Student: The target is a DRTGG domain-containing protein from Desulfarculus sp., possibly just one domain of it: MTLHQIVGHLEAEVLAYPEGLDRVVTHAQGSDLMSDVLAFSHPNCLLITGLANHQVIRTAEVAGLLGVVVVRSKRPAEAVILLAQECEVPLLSTRLGMFDACGTLFTHGIRGMSDLARPSHK

The starting design is a 90-residue minibinder: SAGTRRLRGIIRSAQVAERELRANPNPSIEDLLVYAFWARTLSEAVERMRSDPALRREARRAIRRLLAVLAQFRGADAELDRIYDEVAAQ

Modelled complex:
Amino acid sequence: MTLHQIVGHLEAEVLAYPEGLDRVVTHAQGSDLMSDVLAFSHPNCLLITGLANHQVIRTAEVAGLLGVVVVRSKRPAEAVILLAQECEVPLLSTRLGMFDACGTLFTHGIRGMSDLARPSHK
Amino acid sequence: SAGTRRLRGIIRSAQVAERELRANPNPSIEDLLVYAFWARTLSEAVERMRSDPALRREARRAIRRLLAVLAQFRGADAELDRIYDEVAAQ
């Protein structure tokens, strides 16, 4: 499923880096705790979060995340939007809450991070 | 090259983290954990790279500077200490 299709499913607004909307997403996580995102994520996943600050964007860049979805119609500050564009991180906003956004993507075939259970699966 | 751009991005990210921690005299445990995990992720990325040994050395130096700031907060959290020790041993 591409980020372009995800924009449709979440009725999202694209705030930054629309150039990345052809990226293919297979896994996602919802978290407001960036240390958990870094501890347990792999590159090539989508982040769904209630945070709208610079650290989210920098974490996405460091971790190699495919993009960031901000929930509950939160609008990051202009500087955060510009940072996401500069860092080549697609930044989306949805009116949905975190559970509804995650659930919507899961019903369309996006999997959570537990599907990547490394010790027993790889 | 893509490897050169990646190494420069690693250096920038480590320097940003160092600057932000130095500017914050009372960081939260979450702030500290985020940058400790950054240090680990960036160090692992540097070790997977094979080209540009001068830039790889510069990236390692930037990560060590970040670790030096994090060291000032050792004892604040057991997970922080464990991650610090893991990266510092590299």

Where do they meet?

Tutor: At a mostly helical patch of the target, spanning L33 to A39 and Q55 to G64. On the binder's second helix, E30 hydrogen-bonds to target M34 and S35, while V34, F37, W38, T41 and L42 pack along the patch. On its first helix, R12 and E20 form salt bridges with target E61 and R58, and V16 rests against R58. All structures and binding effects here are computed, not measured.

Student: Is the binder predicted to be worse after L33→M + Y35→F?

Tutor: No, it is predicted to bind about the same. Both positions lie on the second helix, at the interface's edge. Methionine grazes target S35 as leucine does, and phenylalanine loses tyrosine's faint touch on Q55. The start remains our working design, the best so far, on which each new design builds.

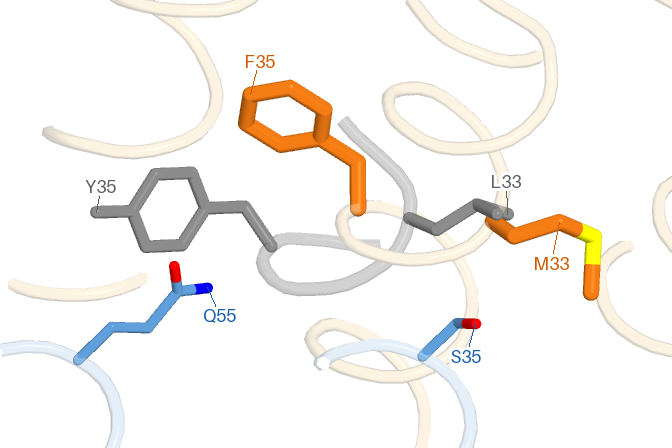
L33→M + Y35→F near target S35 and Q55, with old side chains gray, new ones orange and target residues blue. Here and below, any dashes link polar atoms that lie close in one sampled model; the text follows the consensus of the predictions, so the two can differ.

Student: What affinity change is expected for E30→R + F37→R?

Tutor: A large predicted decrease. Binder E30 bonds to target S35 and the backbone of M34 and S35, while F37 covers S35, L38 and A39. The variant has no reliable pose, so its contacts are unknown. Arginine cannot accept hydrogen bonds as glutamate does, which may matter, but either mutation could contribute.

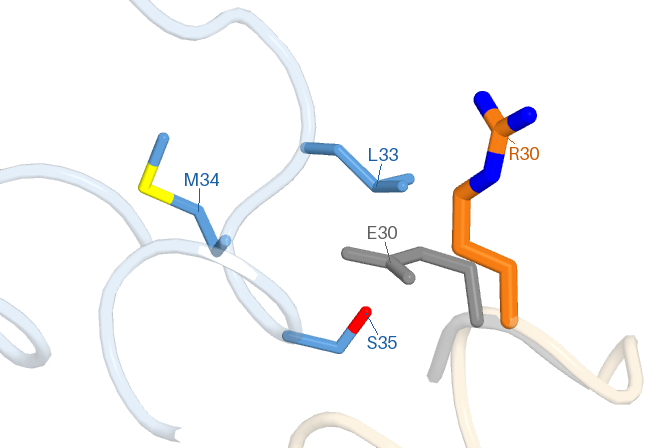
E30→R, laid onto the earlier pose, with target L33, M34 and S35.

Student: What binding outcome is expected from R6→G + E20→D, on the first helix?

Tutor: Probably unchanged binding. Glycine gives up R6's light touch on target E61 and V62, and the shorter aspartate no longer reaches R58. The pose shifts, and binder R12 loses its salt bridge too. Those charge pairs appear dispensable here.

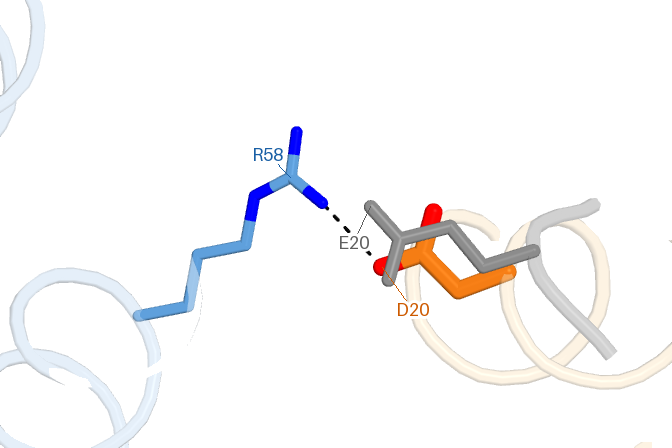
E20→D with target R58.

Student: Would F37→K + T41→V be preferred over the working design?

Tutor: No, neither is predicted to bind better. Lysine loses phenylalanine's contact with target A39, but still lies against S35 and L38 and bonds to the S35 backbone. Its long hydrocarbon stem may partly replace the ring. Valine, shaped much like threonine, keeps the contact with V62.

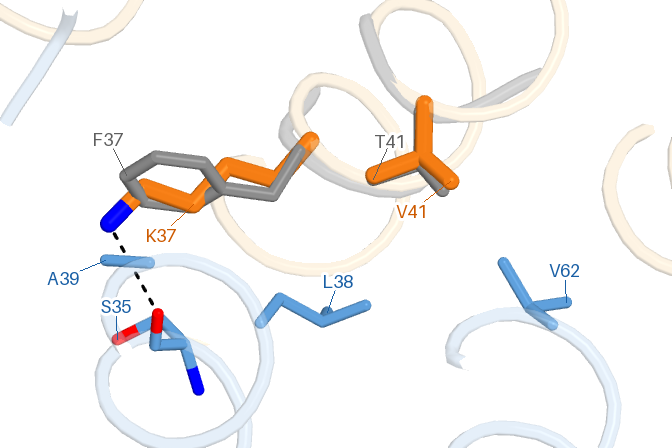
F37→K + T41→V with target S35, L38, A39 and V62.

Student: Does L42→Q, on the second helix, improve predicted recognition?

Tutor: No, recognition looks unaffected in the prediction. Leucine packs against target V62, whereas glutamine hydrogen-bonds to E61 in a shifted pose. Binder Y35 gains contact with Q55 while V16 leaves R58, so gains and losses may cancel.

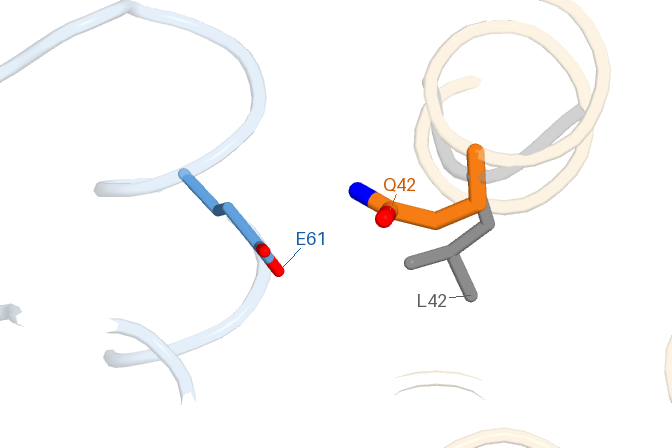
L42→Q with target E61, the old binder laid onto the new pose.

Student: With E30→Q, is binding predicted to be tighter?

Tutor: No, predicted binding is weaker. Glutamine keeps a hydrogen bond to target S35 but loses the backbone bonds to M34 and S35 and the packing against L33. Backbone NH groups near a helix's start welcome a negative acceptor, which may explain why a neutral amide of similar size falls short.

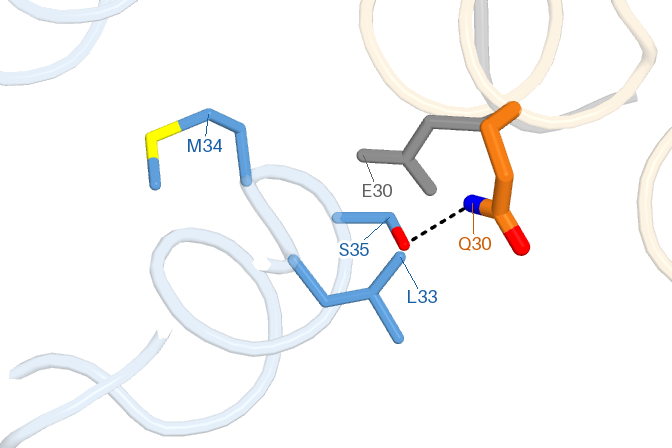
E30→Q with target L33, M34 and S35.

Student: Does S13→D, on the first helix, make a worse binder?

Tutor: No, it is predicted to bind better. Serine only brushes target E61 and V62, while aspartate forms a salt bridge with R58. The pose shifts, bringing binder G9's backbone into a hydrogen bond with R58 and separating R12 from E61. The new charge pair plausibly favors this arrangement. This becomes the working design.

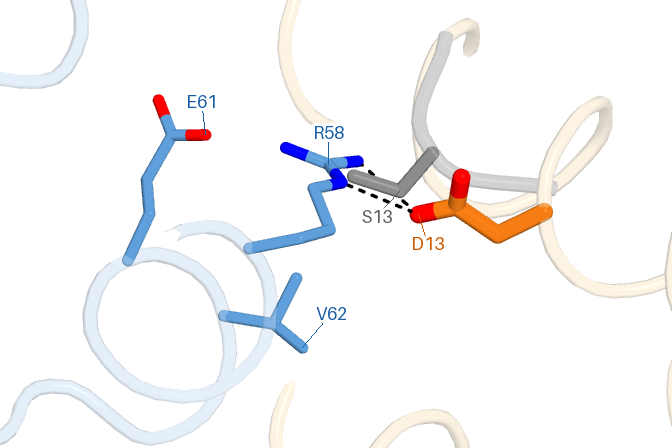
S13→D with target R58, E61 and V62.

Student: How is affinity expected to change with W38→Y + T41→I?

Tutor: It is predicted to increase. Tyrosine keeps tryptophan's packing against target L38, R58, T59 and V62, and adds hydrogen bonds to T59's side chain and backbone. Isoleucine keeps V62 and trades A63 for L38, a good hydrophobic match. Either could drive the gain, which comes even though the pose shifts and binder D13 leaves its salt bridge for a spot near negative E61. Both mutations carry forward.

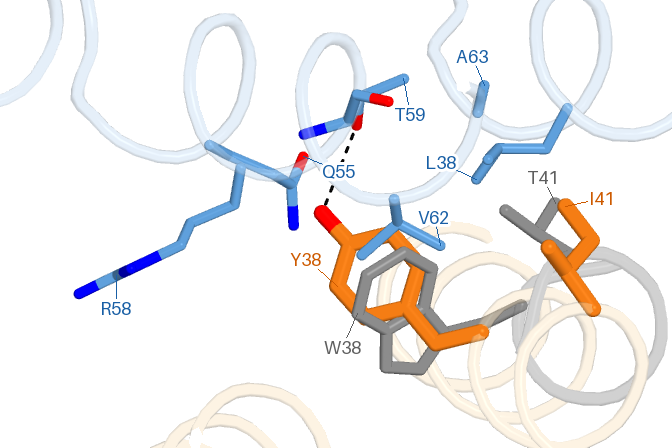
W38→Y + T41→I with target L38, Q55, R58, T59, V62 and A63.

Student: What is the expected outcome of D13→S + F37→L?

Tutor: Binding probably stays the same. Serine gives up aspartate's packing against target E61 and V62, but also removes the like charge beside E61. Leucine retains S35 and L38 while losing A39 and H121. Relief from repulsion may offset the lost packing. The working design keeps D13 and F37.

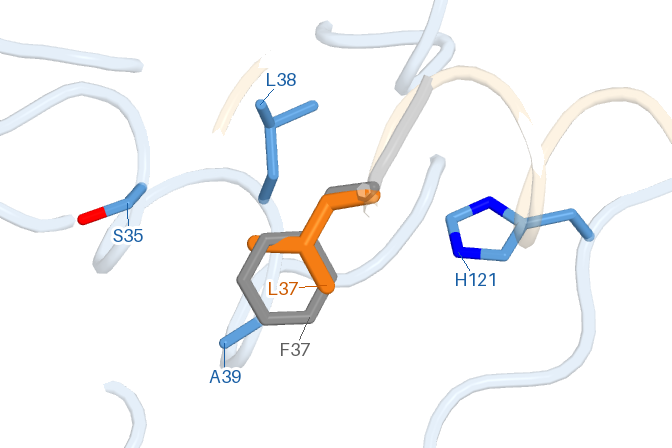
F37→L with target S35, L38, A39 and H121.

Student: Would V16→M + Y38→L be the preferred binder?

Tutor: No, the working design is predicted to bind far better. Leucine touches only target V62, losing tyrosine's packing against L38, R58 and T59 and its hydrogen bonds. Methionine barely reaches R58, where valine packs. The missing ring is the likelier cause, though this pair cannot establish that.

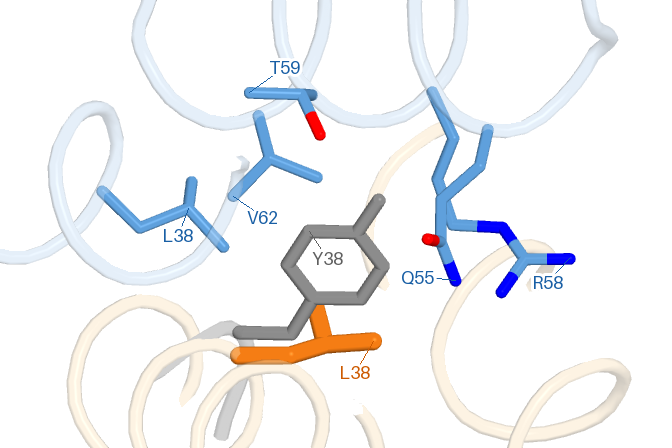
Y38→L with target L38, Q55, R58, T59 and V62.

Student: Is recognition expected to improve with V34→F + I41→V?

Tutor: No, predicted recognition worsens greatly. Phenylalanine meets the same target residues as V34: M34, S35, L38 and Q55. The smaller valine at 41 keeps V62 but loses L38. Binder Y38 also loses its bonds to T59. Perhaps the bulky ring crowds it, or the shorter side chain supports it less well.

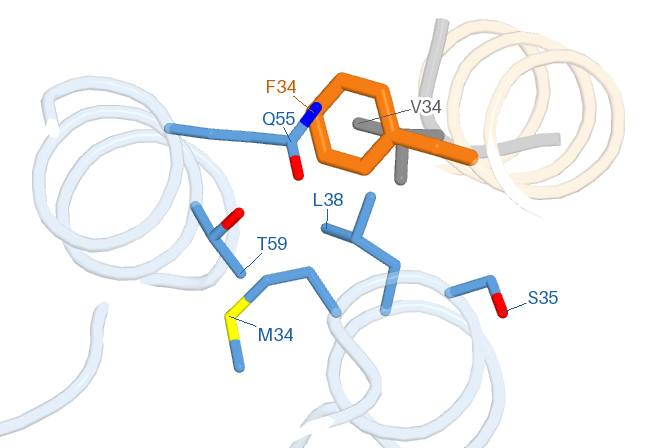
V34→F with target M34, S35, L38, Q55 and T59.

Student: Would R40→K + E44→M, on the second helix, bind more tightly?

Tutor: No, predicted binding is much weaker. Binder R40 rests against target H121, and E44 grazes S120. The variant adopts a different pose, with lysine just touching L38 and methionine brushing L38 and V62. These modest contacts don't explain so large a loss.

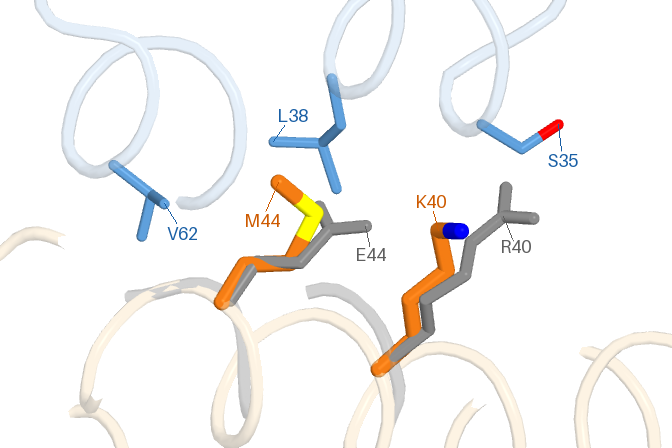
R40→K + E44→M with target S35, L38 and V62, the old binder laid onto the new pose.

Student: Is the binder worse after L33→V + R40→M?

Tutor: Yes, it is predicted to be far worse. Valine loses leucine's packing against target S35, and methionine lies on S35 and L38 instead of H121, again in a different pose. Both designs replacing binder R40 change pose, so it may help set the orientation, but each carries another mutation.

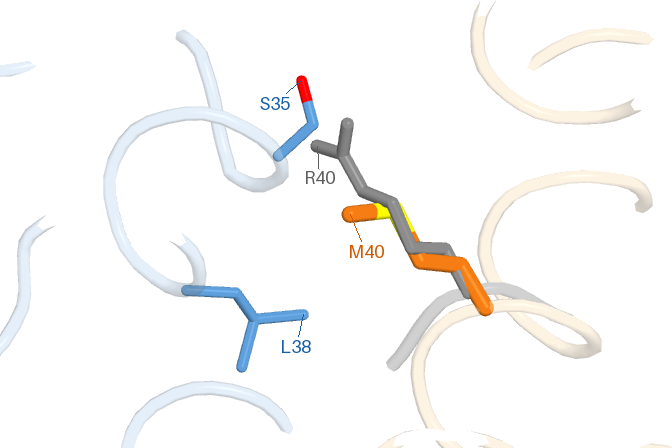
R40→M with target S35 and L38, the old binder laid onto the new pose.

Student: What affinity change is expected from E30→K + E44→Y?

Tutor: A large drop is predicted. Lysine makes no lasting contact, forfeiting glutamate's hold on target L33, M34 and S35. Tyrosine reaches L38 in a different pose, where E44 only skims S120. The loss fits a need for an acid at binder position 30, though the tyrosine may share responsibility.

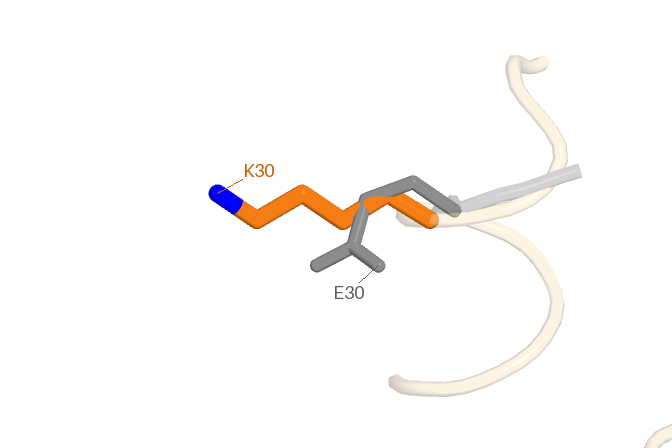
E30→K, the old binder laid onto the new pose, with no target residue close enough to draw.

Student: What binding outcome do we expect from R5→M + D31→T?

Tutor: Probably improved binding. Position 5, on the first helix, has no lasting target contact with either residue, and position 31, on the second, only grazes Q55 either way. Elsewhere, binder R6 gains hydrogen bonds to the backbone of target E61 and V62, D13 packs against R58, and L42 leaves V62. The effect seems indirect, and the mutated residues' own contacts don't explain it. This is the new working design.

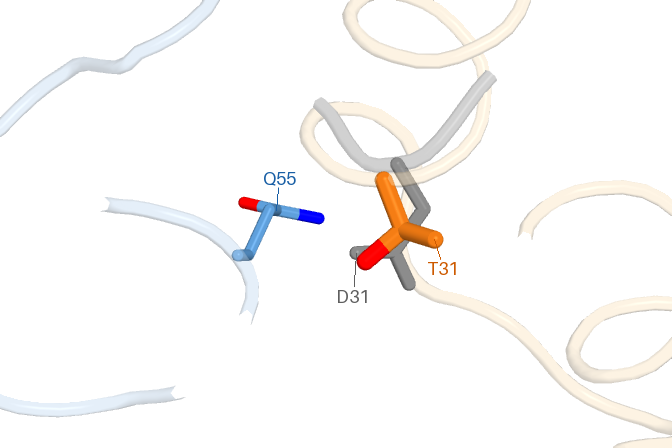
D31→T with target Q55.

Student: Would L7→I + A76→R be preferred for engaging the target?

Tutor: No, the working design is predicted to bind better. Neither position, on the first helix and in a loop respectively, holds the target before or after. Yet binder R6 loses its bond to E61, V34 leaves Q55, and Y38 loses its packing on R58 while bonding to Q55. A subtle change in the binder's fold is possible, but the cause is unclear.

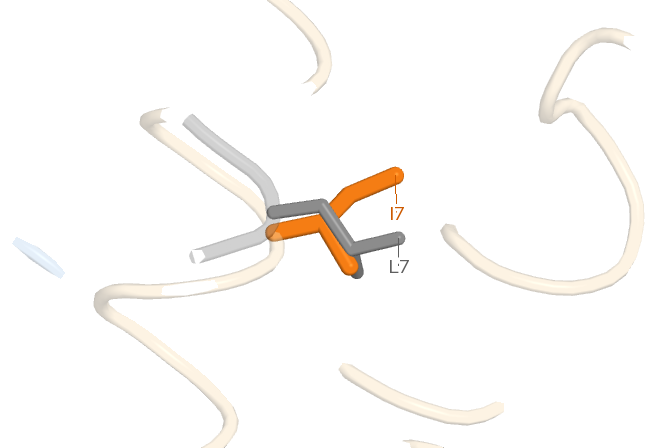
L7→I, with no target residue close enough to draw.

Student: Does Y38→F improve recognition?

Tutor: No, recognition is predicted to worsen. Phenylalanine preserves the packing against target L38, R58, T59 and V62 but cannot hydrogen-bond to T59. Binder R6's backbone contacts also disappear. Since only a hydroxyl is removed, that group appears valuable in its own right.

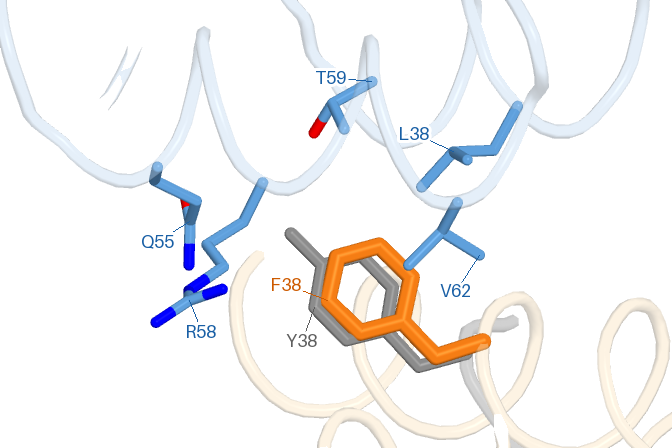
Y38→F with target L38, Q55, R58, T59 and V62.

Student: With M5→R + A14→L, is tighter binding expected?

Tutor: No, predicted binding is essentially unchanged. The restored arginine merely brushes target E88, position 14 on the same helix stays out of contact, and binder R6 loses its bond to E61. This hints that D31→T matters more than R5→M in their joint gain, though A14→L clouds the comparison.

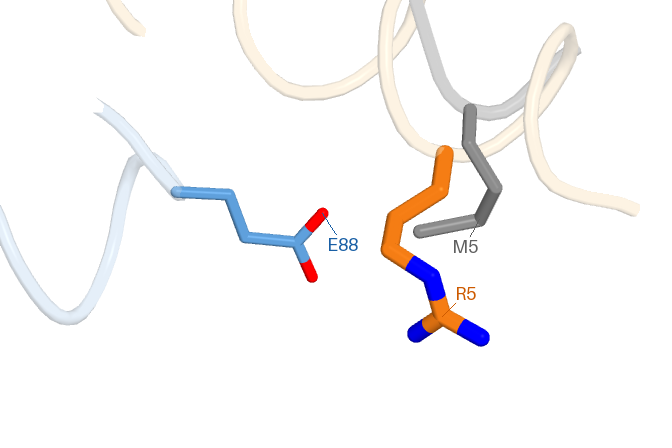
M5→R with target E88.

Student: Which design is best overall?

Tutor: The one carrying R5→M + S13→D + D31→T + W38→Y + T41→I. It is predicted to bind far better than the start, with a confidently modelled interface. Its sequence is: SAGTMRLRGIIRDAQVAERELRANPNPSIETLLVYAFYARILSEAVERMRSDPALRREARRAIRRLLAVLAQFRGADAELDRIYDEVAAQ

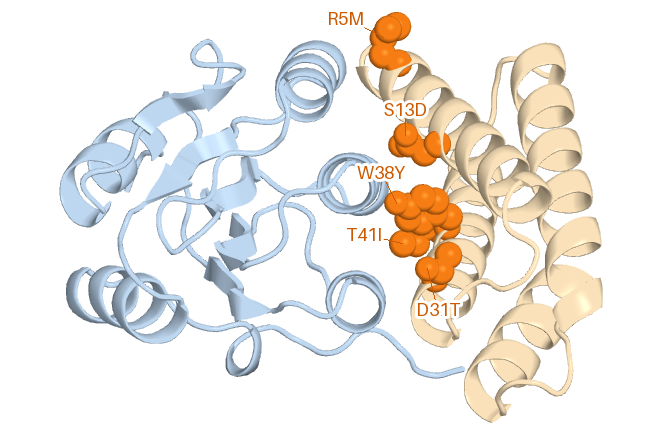
The final complex, target pale blue and binder pale orange, with side chains that differ from the start as orange spheres.

Student: So what does this target want from a binder?

Tutor: The predictions favor a second helix with glutamate at 30, bonding to target M34 and S35, and tyrosine at 38, packing among L38, R58, T59 and V62 with its hydroxyl on T59. Around these they favor compact valine at 34 and hydrophobic isoleucine at 41, although the evidence for both comes from paired mutations. Position 37 is more forgiving, with phenylalanine, leucine and lysine all lying against target S35 and L38.

On the first helix, the final model has R6 bonding to the backbone of target E61 and V62, I10 against V62, and V16 against R58. D13 again forms a salt bridge with R58, though its benefit seems to depend on the pose, with E61 close by.

The predictions argue against a neutral or positive residue at binder position 30, and against losing the hydroxyl or ring at 38. They also suggest caution with extra bulk at 34, replacements at 40 and 44, and even mutations away from the interface.